User: What surface of the target does this 88-residue minibinder cover? The target is a phasin domain-containing protein from Salibaculum, or possibly one domain of it.

Target: MTKKDKTADDPMGQVSEMMAQWQKMGLGAMNNMGAGWMEAMSDMGSEWLHFVSERVAKDVDFQHKLLHAKSPQDIQKIQSEFFQAAVDDYANETGKMVQLSRKVFEPDKDDG

Starting design: DEEPAEAAIELLRIIISTVELLAASEDRIMVASDEALKPIKDPEEREAAKDQLYADANPIAEELDSLFEFLKELLKKVKKRLKKKKKD

Backbone model:
Amino acid sequence: MTKKDKTADDPMGQVSEMMAQWQKMGLGAMNNMGAGWMEAMSDMGSEWLHFVSERVAKDVDFQHKLLHAKSPQDIQKIQSEFFQAAVDDYANETGKMVQLSRKVFEPDKDDG
Amino acid sequence: DEEPAEAAIELLRIIISTVELLAASEDRIMVASDEALKPIKDPEEREAAKDQLYADANPIAEELDSLFEFLKELLKKVKKRLKKKKKD
């Protein structure tokens, strides 16, 4: 009897699978475009998944820089720069997600 | 009647799941950052550096919490639309 532990500690593997599922759903929505809000949903998800991928990569890069730091001054500089940029990234992403969600629920188009 | 709310629910579930993954990644960053401050010998200097670290990082946690709540509210709105559309 084979006892298999689910090693779901691989966030890159989880993100990759979810991105594949998202691409499959987004392609279907684009091929069957009858409503602009499906396009808005696809755009929102693509933006978010791209952001998650970039943040994970920056997190890995940050850990690598910390491993090579030789002084407390170096560490504090690396940390300050990383968190300052991350706060900006998150604030910007939150605004984008809110704007994209508005296209889902607030049809502002006056084509008719 | 042209709003595929079921597809939107599934997309939102994927987004919510990745928020949890990202929160876990940020938690690992905090652990690594705290560990990097341990070699500071002076306890007062070490505590000041830890205080600054958490002050710098706190807005990220706040943004993630806000985003998670926003997405949960979106999911509730989509579910309400689905119920309404299924029955006139």

Model: It covers a long, helical, largely hydrophobic surface. The binder's first helix runs past target W37, M41, W48 and F62, while its second lies along target F83, Y90 and F105. All structures and outcomes here are computed predictions, and real binding may differ.

User: Can you tell me whether E2→D/L64→Y in the binder improves or worsens binding?

Model: Neither; the prediction is neutral. Binder position 2 makes no lasting contact either way, and Y64 meets target Y90 as the leucine does. The starting design remains the parent, the best design so far, on which the next mutations are made.

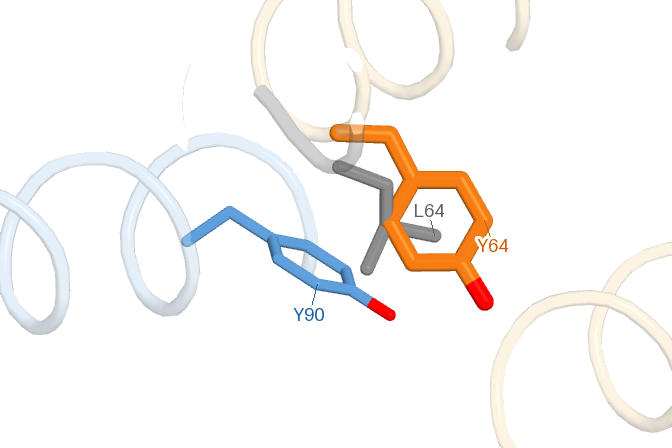
Binder L64→Y beside target Y90, with the old side chain gray, the new one orange and target residues blue. The close-ups each come from a single predicted structure, whose polar contacts are dashed; a bond that most other predictions lack is treated as absent in the text.

User: Could A5→T/L53→Y boost binding?

Model: No, predicted binding stays level. Binder position 5 only grazes target W37 in both forms. Y53 keeps the leucine's contact with target F83 and also reaches Q79, without evident benefit.

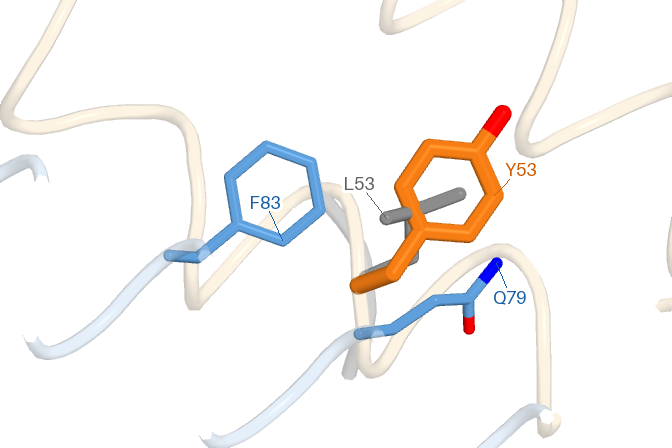
Binder L53→Y with target Q79 and F83.

User: How does E10→P/T18→I look for binding?

Model: Poor; modelled binding deteriorates. Binder P10 sits more firmly against target M25, and I18 adds target V52 but loses the threonine's hydrogen bond to W48. That loss could be responsible, as could proline's tendency to disrupt a helix.

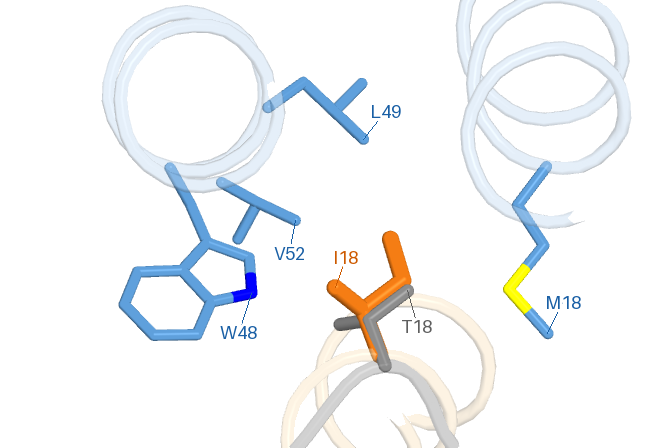
Binder T18→I among target M18, W48, L49 and V52.

User: Does A7→V/P59→L/L64→F improve or worsen binding?

Model: It worsens predicted binding. Binder V7 settles against target M25, while positions 59 and 64 keep their target partners, V87 and Y90. Elsewhere, binder L11 loses target M41 and binder A57 loses target F83. The added bulk may shift the helices, though no single mutation can be blamed.

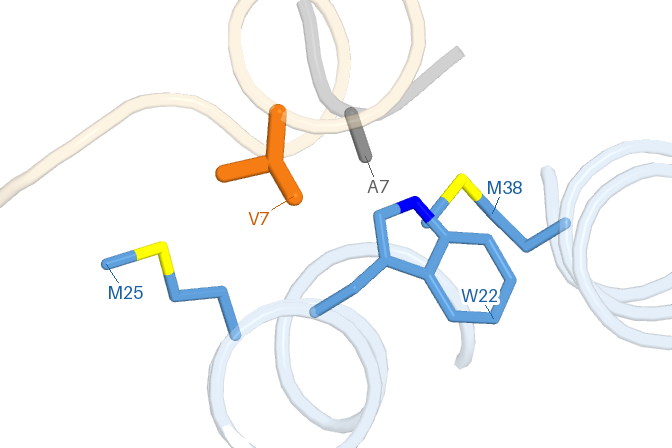
Binder A7→V near target W22, M25 and M38.

User: Could E26→S/E63→T strengthen binding?

Model: No, binding is expected to stay level. Binder E26 has a salt bridge to target R55 and a hydrogen bond to Y90, and serine makes neither. Binder T63 gives up a hydrogen bond to target T94. Removing the repulsion between E26 and target D59 may offset these losses.

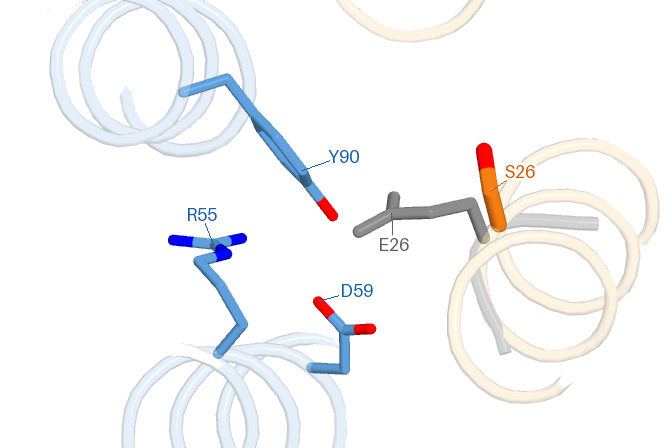
Binder E26→S with target R55, D59 and Y90.

User: How does E3→D/R28→K look?

Model: Unremarkable, with computed binding unchanged. The shorter binder D3 loses its contact with target W37, apparently at little cost, and position 28 has no regular partner before or after.

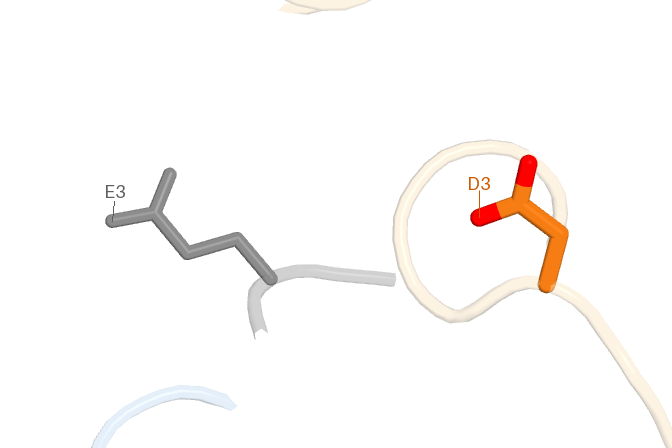
Binder E3→D, with the old binder laid onto the new pose and no target residue close enough to draw.

User: Can you tell me whether A5→L/P39→R/L53→V helps or hurts?

Model: It improves predicted binding, and this design becomes the parent. Where binder P39 makes no lasting contact, R39 hydrogen-bonds to the backbone of target L66 and A69 and rests against I75. Binder V53 keeps target F83 and adds Q79, while L5 sits clear of the target. Binder E26 loses its salt bridge to target R55.

Arginine's long reach and hydrogen-bond donors suit exposed backbone carbonyls, so R39 is a plausible contributor, although the three mutations arrive together.

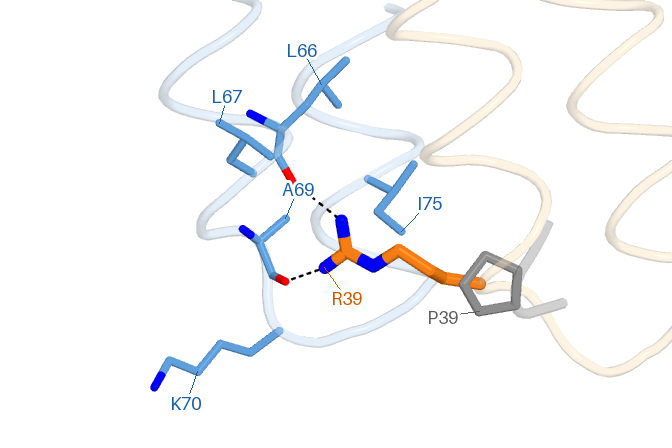
Binder P39→R with target L66, L67, A69, K70 and I75.

User: Could A36→G/P59→S/K77→A boost binding over this new parent?

Model: No, modelled binding holds level. Binder A36 touches target L66 and I75, whereas glycine only skims I75 and Q79. Binder S59 and A77 still meet target V87 and F105 respectively, so smaller side chains seem tolerated.

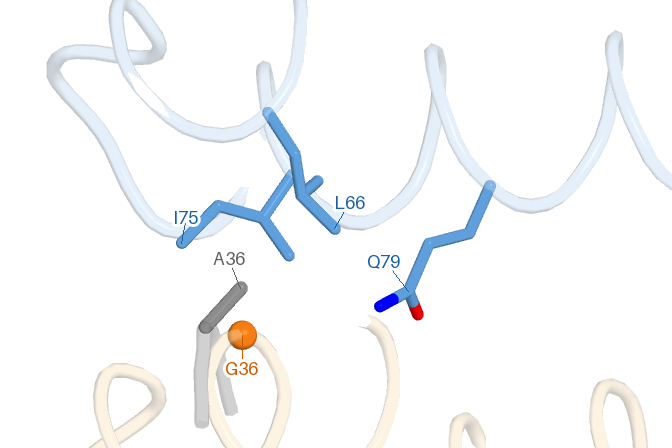
Binder A36→G near target L66, I75 and Q79.

User: How does P59→K/I60→E look for binding?

Model: Promising: predicted binding improves, and both mutations join the parent. Binder K59 draws back from target V87. E60 keeps target F83 and Y90 but gives up the isoleucine's contacts with A86 and V87. Farther away, binder S33 gains a hydrogen bond to target Q79, and binder I40 reaches target I75. The local contacts do not explain the gain, which may reflect a change in how the binder sits.

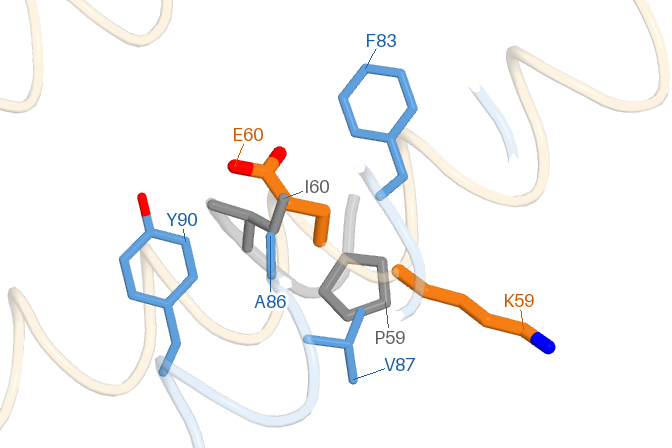
Binder P59→K/I60→E with target F83, A86, V87 and Y90.

User: Does R39→I/I40→K/L64→G improve or worsen binding?

Model: It worsens predicted binding sharply, and the binder can no longer be placed reliably. In the parent, binder R39 bonds to the target backbone, I40 touches target P72 and I75, and L64 meets target Y90. Isoleucine cannot make those side-chain hydrogen bonds, lysine brings charge to a nonpolar patch, and glycine can loosen a helix. Any of these may contribute.

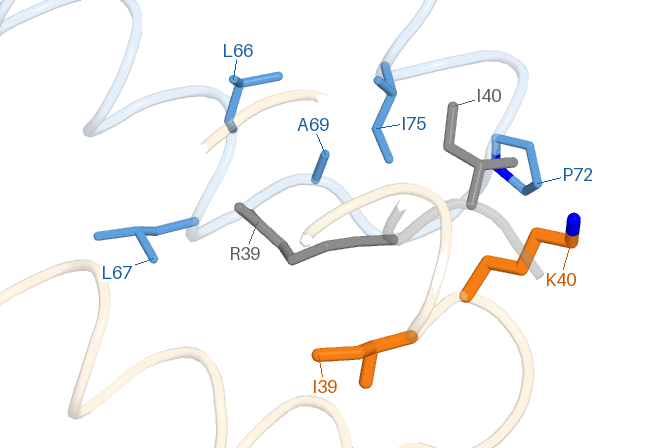
Binder R39→I/I40→K with target L66, L67, A69, P72 and I75.

User: Could S66→N/K84→E increase affinity?

Model: No, expected affinity stays about the same. Neither binder position engages the target before or after, and a new hydrogen bond from binder E10 to target Q21 brings no clear advantage.

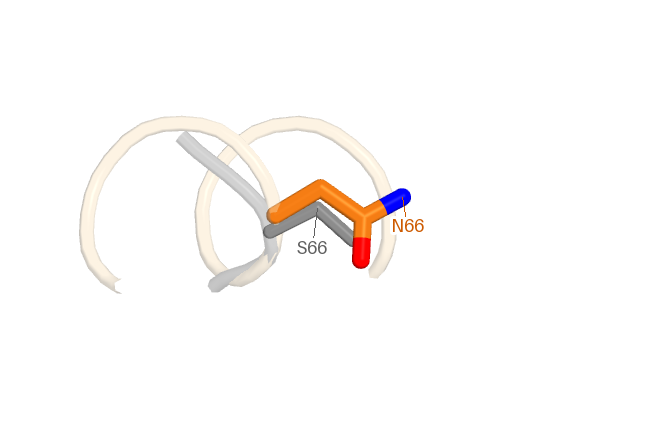
Binder S66→N, with no target residue near enough to draw.

User: How does R39→F/E60→R look?

Model: Very poor; computed binding deteriorates greatly. Binder F39 still touches target I75 but loses the backbone hydrogen bonds. R60 keeps target F83 and Y90 and adds A86, while reversing the charge. Binder S33 also loses its bond to target Q79. The missing bonds, the charge reversal or both could be the cause.

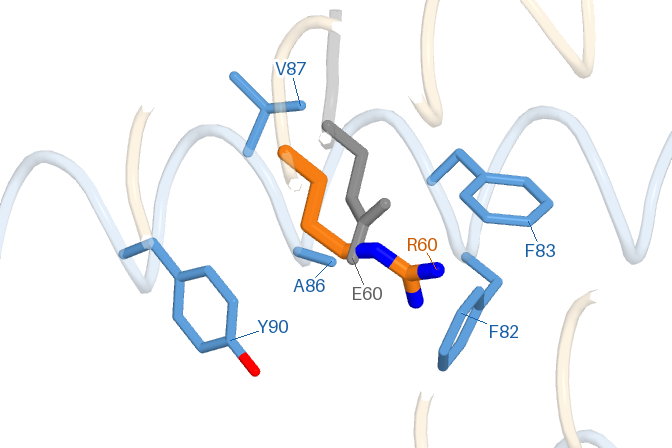
Binder E60→R with target F82, F83, A86, V87 and Y90.

User: Can you tell me whether A36→V/E60→M/L67→R improves or worsens binding?

Model: It is predicted to worsen it greatly. Binder V36 adds target I75, and binder M60 adds target A86. Binder L67 lies against target W48, Y90 and T94; arginine loses Y90, reaches E93 and M97, and hydrogen-bonds to T94. Putting a charge in this aromatic patch may cost more than those contacts repay, though losing E60 or enlarging A36 could also matter.

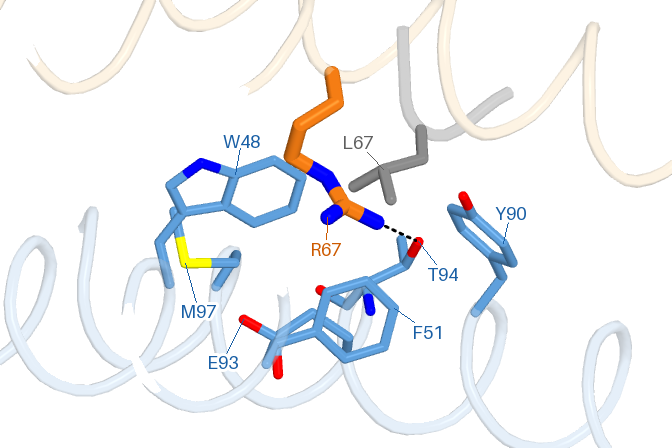
Binder L67→R among target W48, F51, Y90, E93, T94 and M97.

User: Could L64→I/R81→K boost binding?

Model: No, predicted binding stays level. Binder I64 retains target Y90. K81 keeps target W37 but loses the arginine's contact with F105 and its hydrogen bond to the V104 backbone, which suggests these are dispensable.

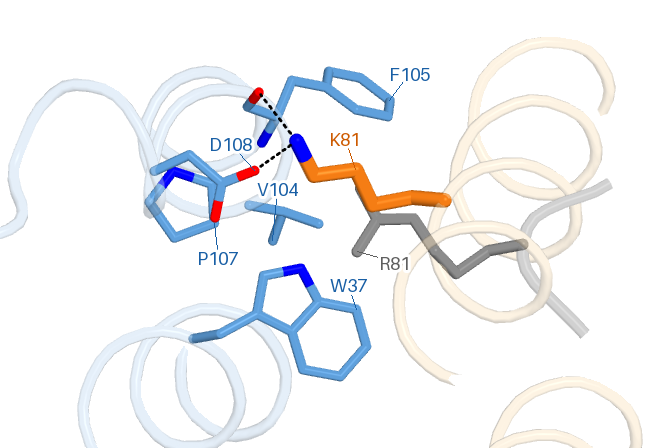
Binder R81→K near target W37, V104, F105, P107 and D108.

User: How does I29→N/L64→Y look for binding?

Model: Unremarkable, with modelled binding unchanged. Binder N29 keeps the isoleucine's contacts with target D59, F62 and F82 and adds hydrogen bonds to D59 and Q63. Those may just repay the cost of taking a polar group out of water. Binder Y64 again meets target Y90.

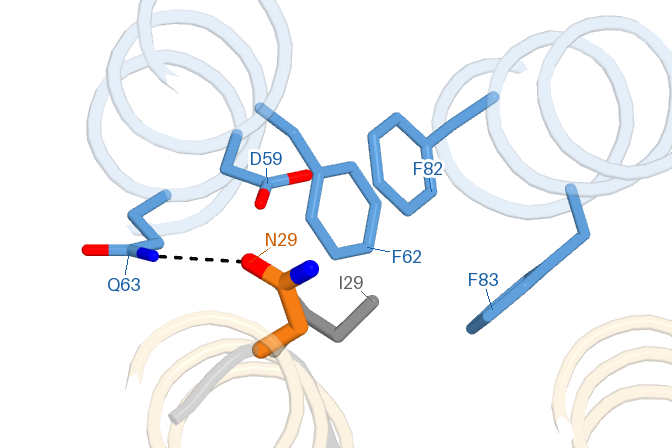
Binder I29→N with target D59, F62, Q63, F82 and F83.

User: Does E10→V/R39→Y help or hurt binding?

Model: It hurts predicted binding. Binder V10 trades target Q21 for W22 and keeps M25. Y39 only brushes target P72 and I75, without the backbone hydrogen bonds. This fits the idea that a ring cannot stand in for arginine here, though the mutation at position 10 may contribute.

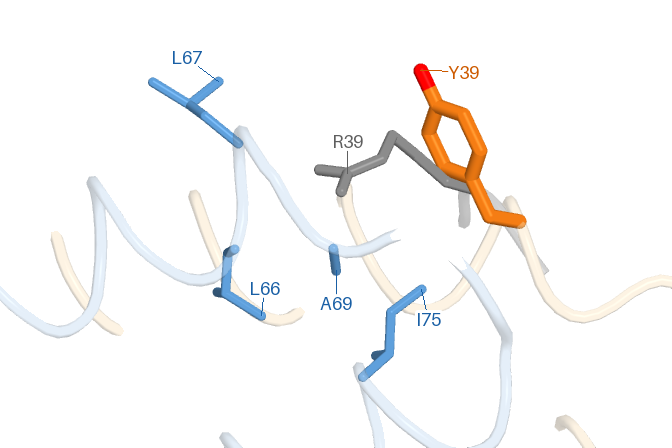
Binder R39→Y with target L66, L67, A69 and I75.

User: Could E6→Y/I14→L/L21→F strengthen binding?

Model: No, it is expected to reduce binding. Binder F21 keeps target P11 and Q14 and adds V15, M18, V52 and V56. However, binder L14 loses target L49, Y6 has no lasting partner, and the hydrogen bonds from binder S33 and D56 to target Q79 and S80 disappear. The larger ring may gain local contact at the expense of the fit elsewhere.

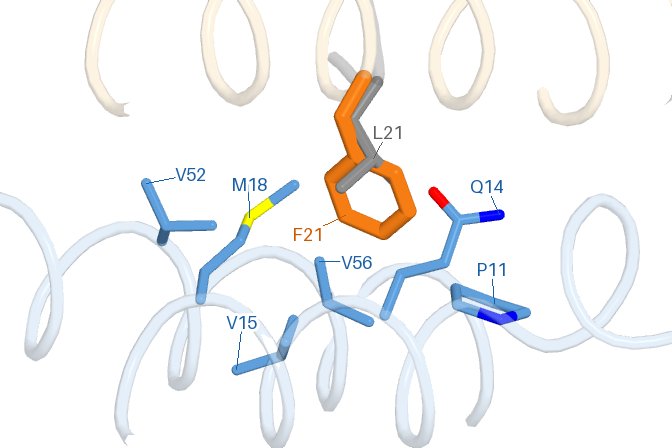
Binder L21→F among target P11, Q14, V15, M18, V52 and V56.

User: Which design is best overall?

Model: The one carrying A5→L/P39→R/L53→V/P59→K/I60→E. It is predicted to bind better than the start, with a confidently modelled interface.

Final design: DEEPLEAAIELLRIIISTVELLAASEDRIMVASDEALKRIKDPEEREAAKDQVYADANKEAEELDSLFEFLKELLKKVKKRLKKKKKD

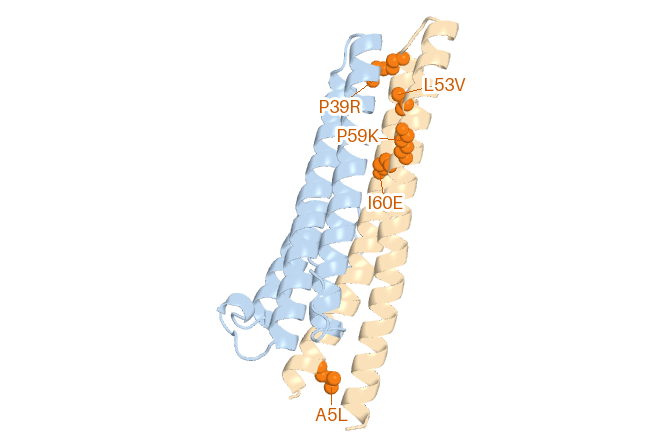
The whole final complex, with the target pale blue, the binder pale orange and side chains that differ from the start as orange spheres.

User: What does this target want from a binder?

Model: The predictions favor a long nonpolar face with a few well-placed polar groups. Binder L11 and I14 cover target W22; L22, L67 and L71 gather around target W48; and M30, V53 and A57 meet target F83. Small hydroxyl side chains at binder 18, 25 and 33 hydrogen-bond to target W48, D59 and Q79 respectively. Several of these positions are never varied, so their roles rest on modelled contacts alone.

They also favor arginine at binder 39, reaching the backbone of target L66 and A69, with nonpolar I40 beside it, and glutamate at binder 60. Every design that replaces R39 or E60 fares worse, though always alongside other mutations. Binder 64 accepts leucine, isoleucine or tyrosine against target Y90, while the designs with phenylalanine or glycine there fall behind.

With the same caution about combined mutations, the predictions argue against hydrophobic or aromatic replacements for R39, positive charge at binder 40, 60 or 67, and proline within the first helix at position 10. Nor do they reward bulk for its own sake: designs with larger side chains at binder 7, 18 or 21 touch more of the target locally, yet are predicted to bind less well.